The target was a DUF192 domain-containing protein from Paraburkholderia.

Target sequence: MRARLVHRGEPTRIVVEVADKAIERMRGLLGRSRLDDDRALWLEPCNAVHTFGMRFPIDVVFIDRRGSVLSIHRNVARGRVLFCWRARAVLELCADAAQALRIEVGGKLVWRALT

Starting minibinder sequence: QTNNSELDEFLFSKEFQRFLYIIVDINYMNIKKAVESGEDDEEDIQEAAEMLLEYMEEYEEVFRQYRDEDPEKAEKIIEFFREKREELRELMEQ

Structure prediction before any mutation:
């Protein structure tokens, strides 16, 4: 499902793909050669990610049940495993996008379905 | 349709199998630590446990569906999920 990423109550330029089914969360970004800087993957429910088989680095943002940013991992190389037990969603962005969007710990991230 | 889907091979890869075992164990250990210490918010603990149960149930169903691709790996990880779900349910009922 596609949605608009909302940061601190303001719509961003980012369109997220919402992976709300197990098979979509398992697939993640597998097989992609790139992720555009106006696209992201939102995994929910989710508190762990891997970058196995990834062809490019990504930014990873862990988000709690209220949409608050718990941690931000920038420029994550392939072959990594990340975990945040309090997270309930994960946002995956192209490398450096979290900084460009000024995403910070304690910030608010949600999505709004595109209809 | 083919049996050579990239997803099938990925599900049974060494890397993904190890990821699943590690993440389940880590989640369980963190939940157990939180329950035993009593220092964490009860709602956060309950949500983490419910998410881990759903995670294992969903993946067990996937591995049952794809069992024929690698029956030995599928049976091994399914049994692991079943054992951990029972352990987690018992932990949360204390």
């Amino acid at each position: 499902m596609r949605a608009r990423l909302v940061h601190r109550g303001e719509p961003t330029r980012i369109v997220v793909e919402v992976a709300d089914k197990a098979i979509e969360r398992m697939r993640g970004l597998l097989g992609r050669s790139r992720l555009d800087d106006d696209r992201a993957l939102w995994l929910e429910p989710c508190n762990a990610v891997h970058t196995f088989g990834m062809r490019f680095p990504i930014d990873v943002v862990f988000i709690d049940r209220r949409g608050s940013v718990l941690s931000i991992h920038r420029n994550v190389a392939r072959g990594r495993v990340l975990f945040c037990w309090r997270a309930r969603a994960v946002l995956e962005l192209c490398a450096d996008a979290a900084q460009a969007l000024r995403i910070e710990v304690g910030g608010k991230l949600v999505w709004r379905a595109l209809t | 349709q083919t049996n050579n889907s990239e997803l099938d091979e990925f599900l049974f890869s060494k890397e993904f199998q190890r990821f699943l075992y590690i993440i389940v164990d880590i989640n369980y250990m963190n939940i157990k630590k939180a329950v035993e210490s009593g220092e964490d918010d009860e709602e956060d603990i309950q949500e983490a446990a419910e998410m881990l149960l759903e995670y294992m149930e969903e993946y067990e169903e996937v591995f049952r569906q794809y069992r024929d691709e690698d029956p030995e790996k599928a049976e091994k990880i399914i049994e692991f999920f079943r054992e951990k779900r029972e352990e987690l349910r018992e932990l949360m009922e204390q």

All structures and binding effects described here were computed, and none was measured.

The first mutant changed Glu15 to Lys in helix 2 of the binder. On this prediction, the substitution would make binding about the same as in the parent (the best design at each stage, here the starting sequence). Both side chains rested against target Phe52, so reversing the charge preserved the contact, perhaps because each offered the ring a stretch of methylene groups. Elsewhere, binder Tyr66 reached target Ile23, while binder Ile23 lost touch with target Phe83. The parent was retained.

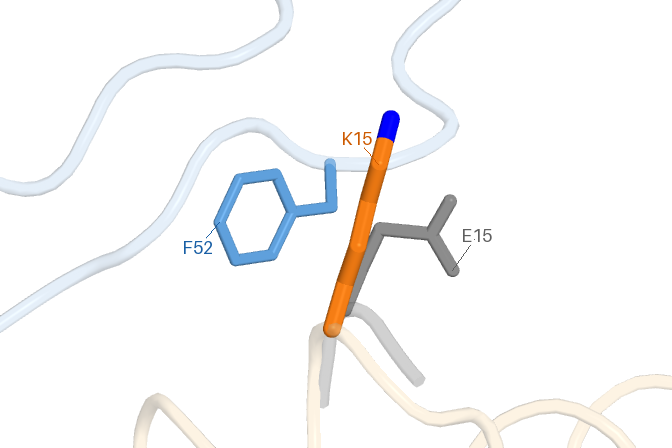
Binder Glu15 to Lys beside target Phe52, with the old side chain in gray, the new one in orange and the target residue in blue. Throughout, dashed lines are the polar contacts of just the one model drawn; a bond that most other predictions lack is treated as absent in the text.

Following the substitution of Asn30 to Thr, also in binder helix 2, predicted affinity was maintained relative to the parent. Threonine lay against target Trp85 as asparagine had, suggesting that either small polar side chain could be accommodated beside the indole ring. Binder Tyr59 gained a contact with target Ala22, and binder Met51 lost one with target Cys46. The substitution was not carried forward.

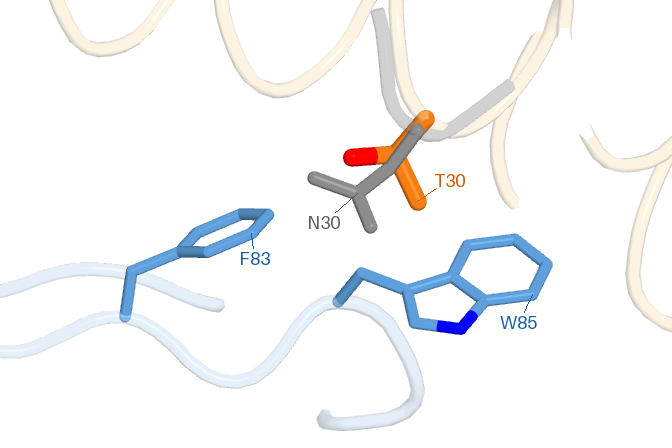
Binder Asn30 to Thr, with target Phe83 and Trp85.

In the model, Phe16 to Tyr in helix 2 appeared to leave the binder better than the parent at binding the target. The ring sat against target Met26 and His50 both before and after the change. Tyrosine preserved the aromatic surface and added a hydroxyl, although no hydrogen bond from it to the target was seen. The new contacts arose in binder helix 3, where Tyr59 met target Ala22 and Phe63 met target Met26. The benefit may therefore have come from closer seating of the binder's aromatic residues around the target helix bearing Met26. This mutant became the parent.

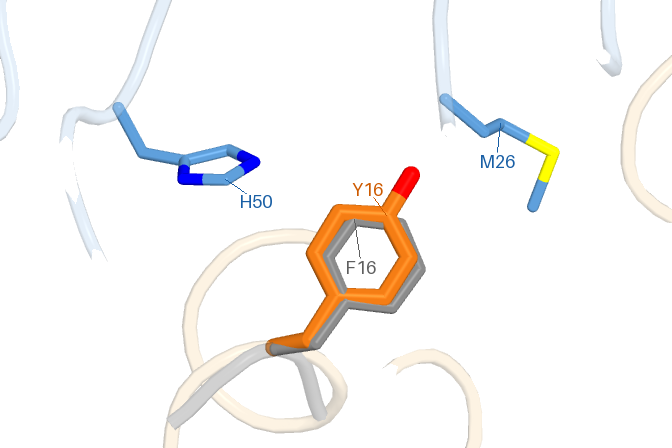
Binder Phe16 to Tyr, with target Met26 and His50.

The modelled complex bearing Glu93 to Ala, in binder helix 4, was likely no tighter or looser than that of the parent. Neither residue made a lasting contact with the target, consistent with a charge near the C terminus contributing little to binding. At the other end of the chain, binder Glu6 gained a contact with target Leu30 and a salt bridge to target Arg55, without evident benefit. The parent was unchanged.

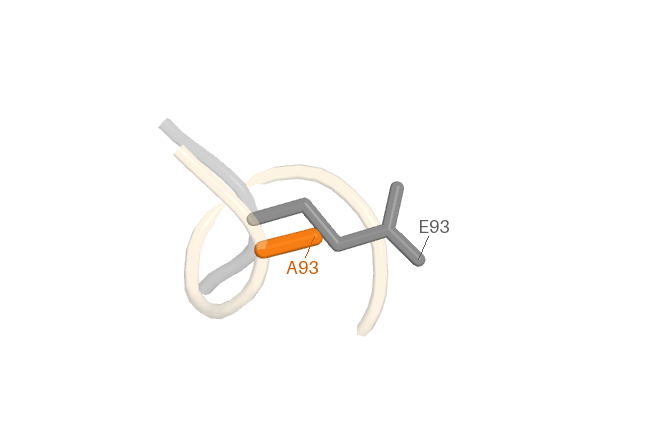
Binder Glu93 to Ala, with no target residue near enough to be drawn.

For Val62 to Met in binder helix 3, the predicted outcome was a large loss of binding compared with the parent. Valine had nestled against target Met26, and the longer methionine reached both Met26 and target Ile23. Around it, binder Phe63 lost its contact with target Met26, while binder Leu7 gained one. A plausible reading was that the space suited a compact side chain, and that methionine disturbed the neighbouring hydrophobic packing even though it touched more of the target. Val62 was kept.

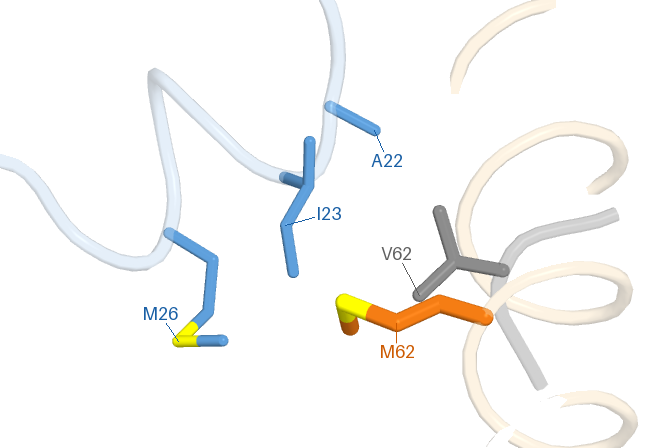
Binder Val62 to Met, with target Ala22, Ile23 and Met26.

Asp40 to Thr, in the loop between binder helices 2 and 3, was predicted to make no real difference to binding. In the parent, the aspartate formed a salt bridge with target Arg86, whereas the neutral threonine had no persistent partner on the target. The ion pair thus seemed dispensable, as often happens when water competes for both charges. The substitution was not adopted.

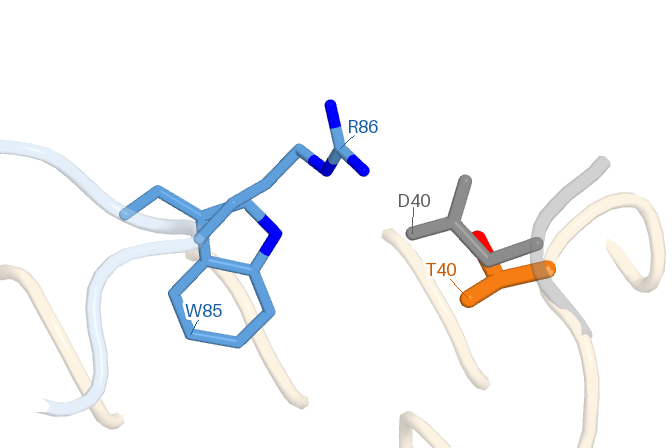
Binder Asp40 to Thr, with target Trp85 and Arg86.

After Ile31 to Thr in binder helix 2, computed affinity increased over that of the parent. Isoleucine had made a nonpolar contact with target Trp85, and threonine formed a hydrogen bond to that residue instead. Binder Ala34 also came against target Trp85, and binder Asp44 gained a backbone hydrogen bond with target Arg88, while binder Phe10 parted from target Phe52. Threonine is branched like isoleucine but smaller and polar, so the hydrogen bond, a closer approach to the tryptophan, or both could have been responsible. This mutant, carrying Tyr16 and Thr31, became the parent.

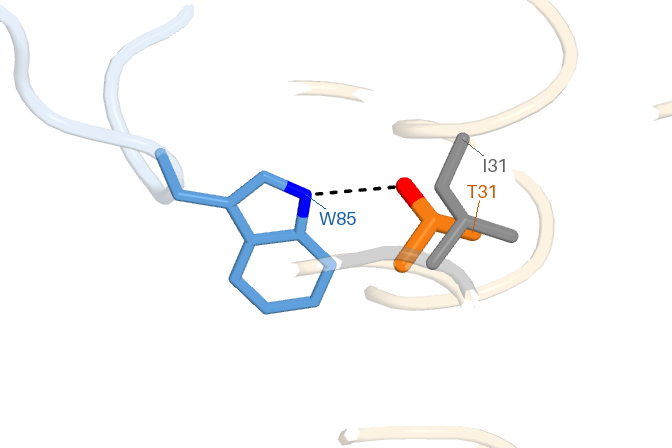
Binder Ile31 to Thr, with target Trp85.

As modelled, Asp44 to Glu in helix 3 left the binder no better or worse than the parent at binding the target. The backbone hydrogen bond with target Arg88 persisted, while the salt bridge moved from target Arg65 to Arg86. With several arginines nearby, the longer acid apparently exchanged one partner for another of similar value. Asp44 was retained.

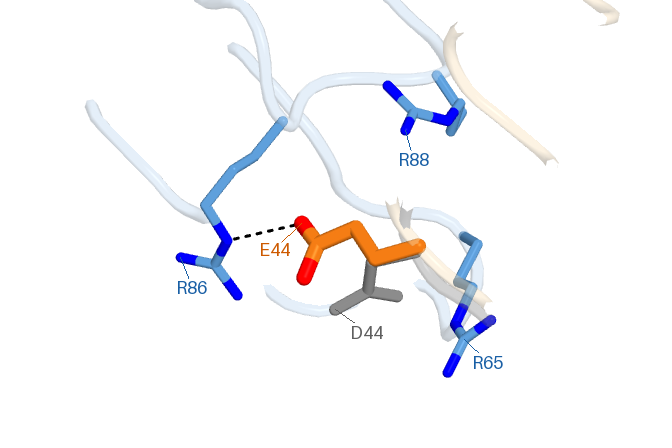
Binder Asp44 to Glu, with target Arg65, Arg86 and Arg88.

With Glu6 to Leu in binder helix 1, the complex was predicted to be about as tight as the parent's. Glutamate had only grazed target Leu30 and Gly31, and leucine made just a glancing contact with Leu30. The position probably lay too far out for a hydrophobic side chain to bury much surface. The parent stayed in place.

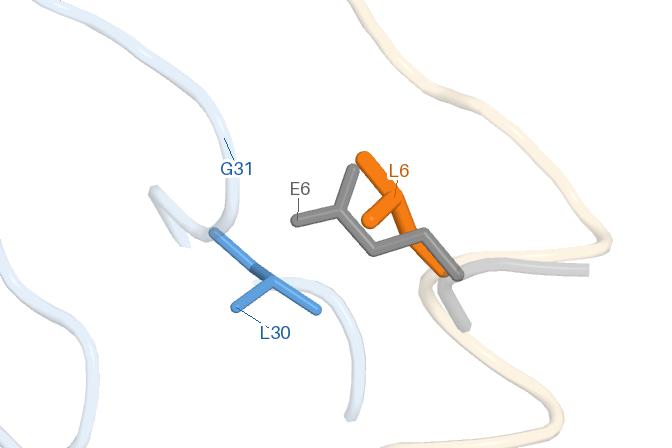
Binder Glu6 to Leu, with target Leu30 and Gly31.

The computed outcome of Val62 to Ala in binder helix 3 was a loss of binding relative to the parent. Where valine had fitted against target Met26, the lone methyl group of alanine scarcely reached it. Together with the larger predicted loss for methionine, this suggested a narrow size preference: alanine left the space underfilled, and methionine probably crowded it. Valine was again kept.

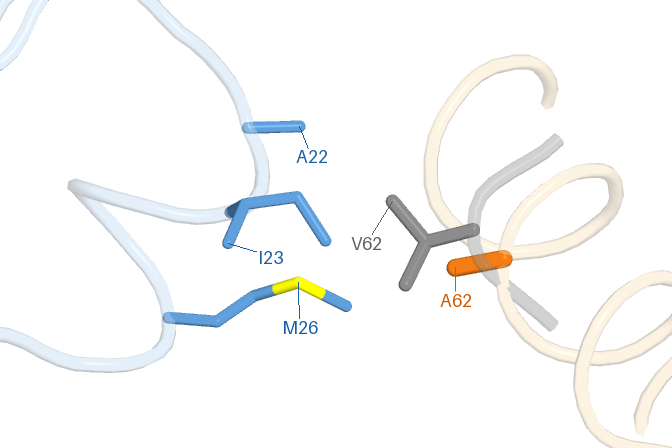
Binder Val62 to Ala, with target Ala22, Ile23 and Met26.

According to the prediction, Glu15 to Pro in binder helix 2 would leave binding much as it was in the parent. The proline ring took over the glutamate's contact with target Phe52. Proline usually disrupts the middle of a helix but is often accepted in the first turn, and the location of this residue near the start of helix 2 may explain the tolerance. The substitution was not carried forward.

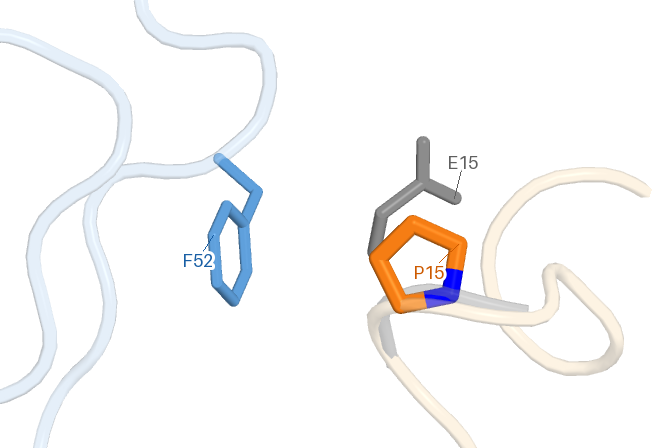
Binder Glu15 to Pro, with target Phe52.

Following Glu15 to Val at the same binder position, predicted affinity decreased from that of the parent. Valine still touched target Phe52, but binder Tyr66 lost its contact with target Ile23. Removal of the negative charge was an unlikely cause, since lysine and proline had both been tolerated. Branching close to the backbone may have suited this site poorly, although the local contacts did not explain the result. Glu15 was retained.

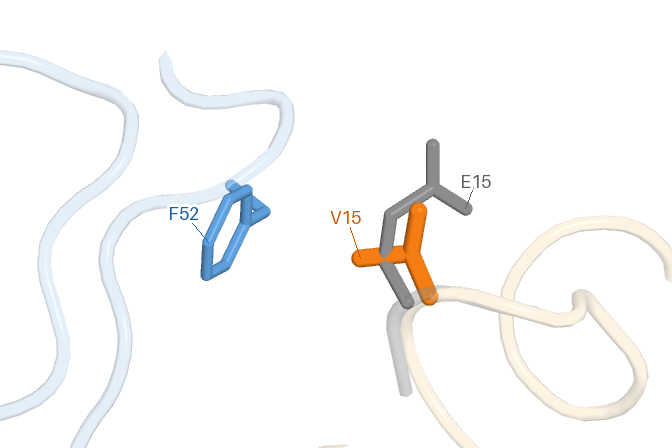
Binder Glu15 to Val, with target Phe52.

In the model, Glu43 to Asp in helix 3 appeared to leave the binder on a par with the parent. Glutamate had lain along target Arg65 and formed a salt bridge with it, whereas the shorter aspartate only brushed it. That pairing seemed to matter little, possibly because binder Asp44 offered the same arginine another acidic partner. The parent was unchanged.

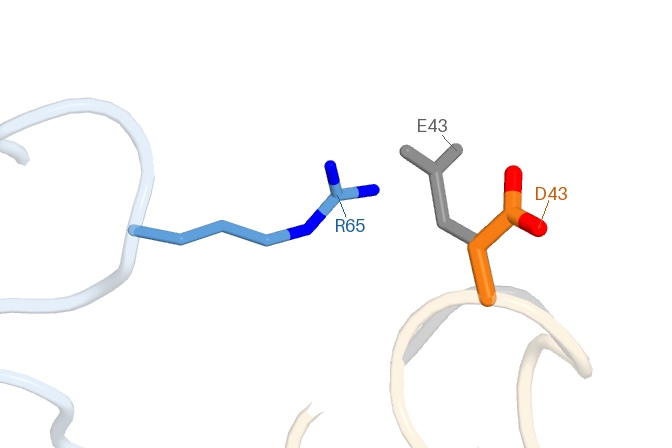
Binder Glu43 to Asp, with target Arg65.

The complex bearing Met51 to Phe in binder helix 3 was, by prediction, likely tighter than that of the parent. Both side chains contacted target Pro45, Cys46, Asn47 and Arg88, but a flat, rigid ring may have covered this patch better than the flexible methionine. Elsewhere, binder Phe10 regained target Phe52, and binder Glu47 settled against target Arg88. The hydrogen bond from binder Thr31 to target Trp85 was lost, as were the packing and salt bridge between binder Glu43 and target Arg65. The improvement could therefore have reflected a wider adjustment as well as the fit of the ring. This mutant became the parent, adding Phe51 to Tyr16 and Thr31.

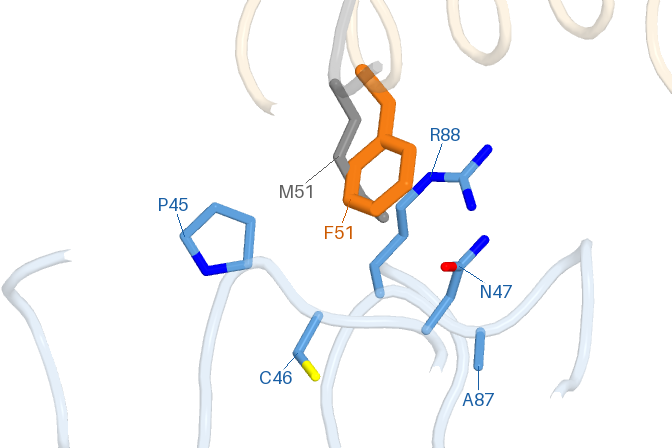
Binder Met51 to Phe, with target Pro45, Cys46, Asn47, Ala87 and Arg88.

Asp44 to Glu in binder helix 3 was then made on this parent, and the predicted outcome was neither a gain nor a loss. This time both aspartate and glutamate formed a salt bridge with target Arg65. The length of the acid thus appeared unimportant in either background. Asp44 was kept.

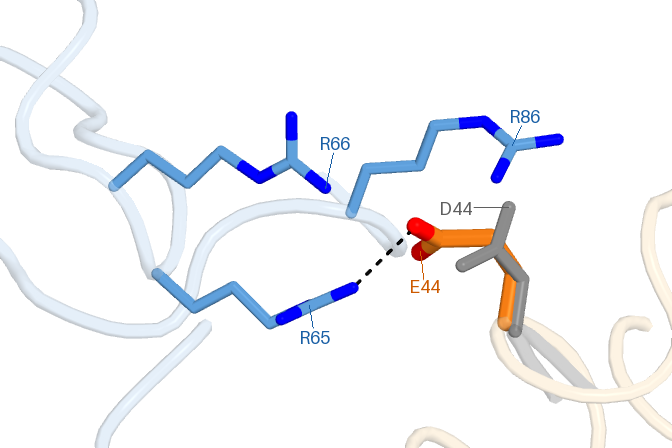
Binder Asp44 to Glu, with target Arg65, Arg66 and Arg86.

Asn3 to Met, near the start of binder helix 1, was predicted to make binding no different from the parent's. Asparagine had skimmed target Gly31, and methionine made a similarly marginal contact with target Arg27. As at binder position 6, a more hydrophobic side chain at the edge of the interface seemed to find little to bury itself against. The substitution was not adopted.

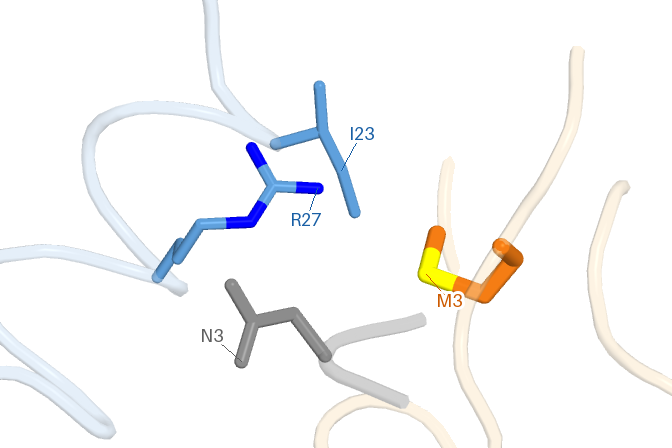
Binder Asn3 to Met, with the old binder superimposed on the new pose, beside target Ile23 and Arg27.

After Glu47 to Asp in binder helix 3, computed affinity was maintained at about the parent's level. The shorter acid kept the contact with target Arg65 and the salt bridge to target Arg88, but no longer lay closely along the latter. Binder Thr31 recovered its hydrogen bond to target Trp85, and binder Phe10 lost target Phe52. Preserving the charge pair may have been sufficient, or the other shifts may have cancelled. Glu47 was retained.

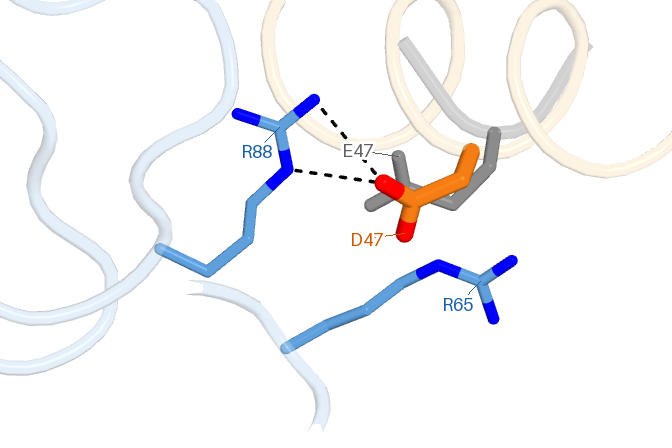
Binder Glu47 to Asp, with target Arg65 and Arg88.

Modelled on the parent containing Phe51, Glu43 to Asp in helix 3 appeared to leave the binder no better or worse at binding the target. Glutamate was by now only in slight contact with target Arg65, and aspartate made no consistent contact at all, so there was probably little to lose. The parent was retained.

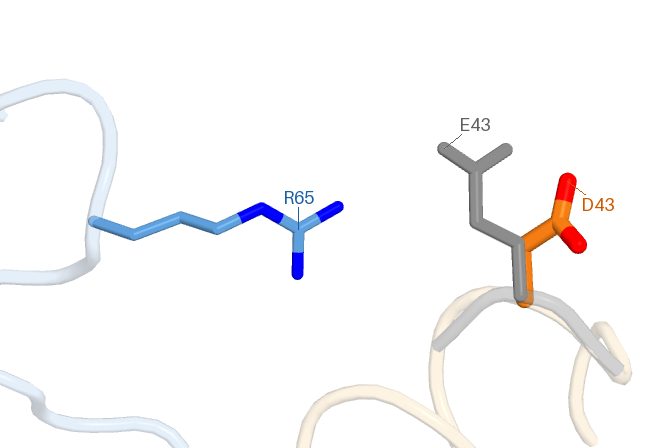
Binder Glu43 to Asp, shown with target Arg65.

The best design overall combined Phe16 to Tyr, Ile31 to Thr and Met51 to Phe. It was predicted to bind far better than the starting design, and its interface was modelled with confidence.

Final sequence: QTNNSELDEFLFSKEYQRFLYIIVDINYMNTKKAVESGEDDEEDIQEAAEFLLEYMEEYEEVFRQYRDEDPEKAEKIIEFFREKREELRELMEQ

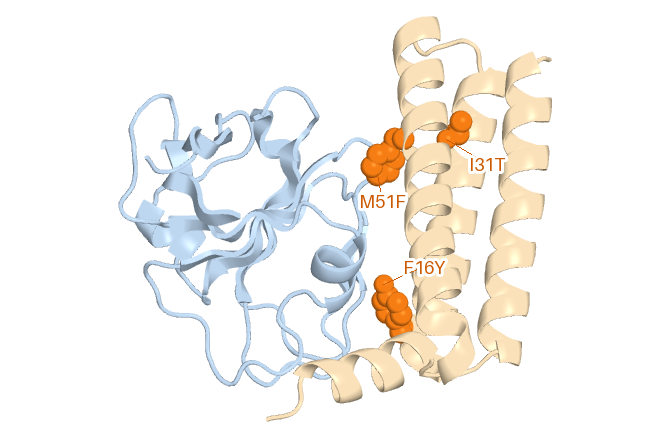
The whole final complex, with the target in pale blue, the binder in pale orange and the side chains that differ from the start as orange spheres.

Overall, the predictions favored a broad hydrophobic and aromatic face spread over three binder helices. Binder Leu11, Tyr16, Tyr59, Val62 and Phe63 surrounded target Met26, while binder Leu7 and Tyr66 covered target Ile23. Within this cluster, tyrosine was preferred to phenylalanine at position 16, and compact valine to both alanine and methionine at position 62. Binder Phe10 and Phe19 met target His50 and its neighbours, binder Ile23 and Ile26 met target Phe83, and binder Asn27 hydrogen-bonded to target Asn47. These five positions were never substituted, so their importance was inferred from contacts alone.

The predictions also favored an aromatic ring at binder position 51, against the target loop from Pro45 to Asn47, and the small polar threonine at position 31 near target Trp85, although its hydrogen bond was absent from the final model. Acids of either length served at binder positions 44 and 47, opposite target Arg65 and Arg88, whereas the salt bridges from positions 40 and 43 appeared dispensable. Hydrophobic side chains at the peripheral binder positions 3 and 6 offered no predicted advantage. The changes to avoid, on these predictions, were lengthening or shrinking binder Val62 and placing valine at the otherwise tolerant position 15.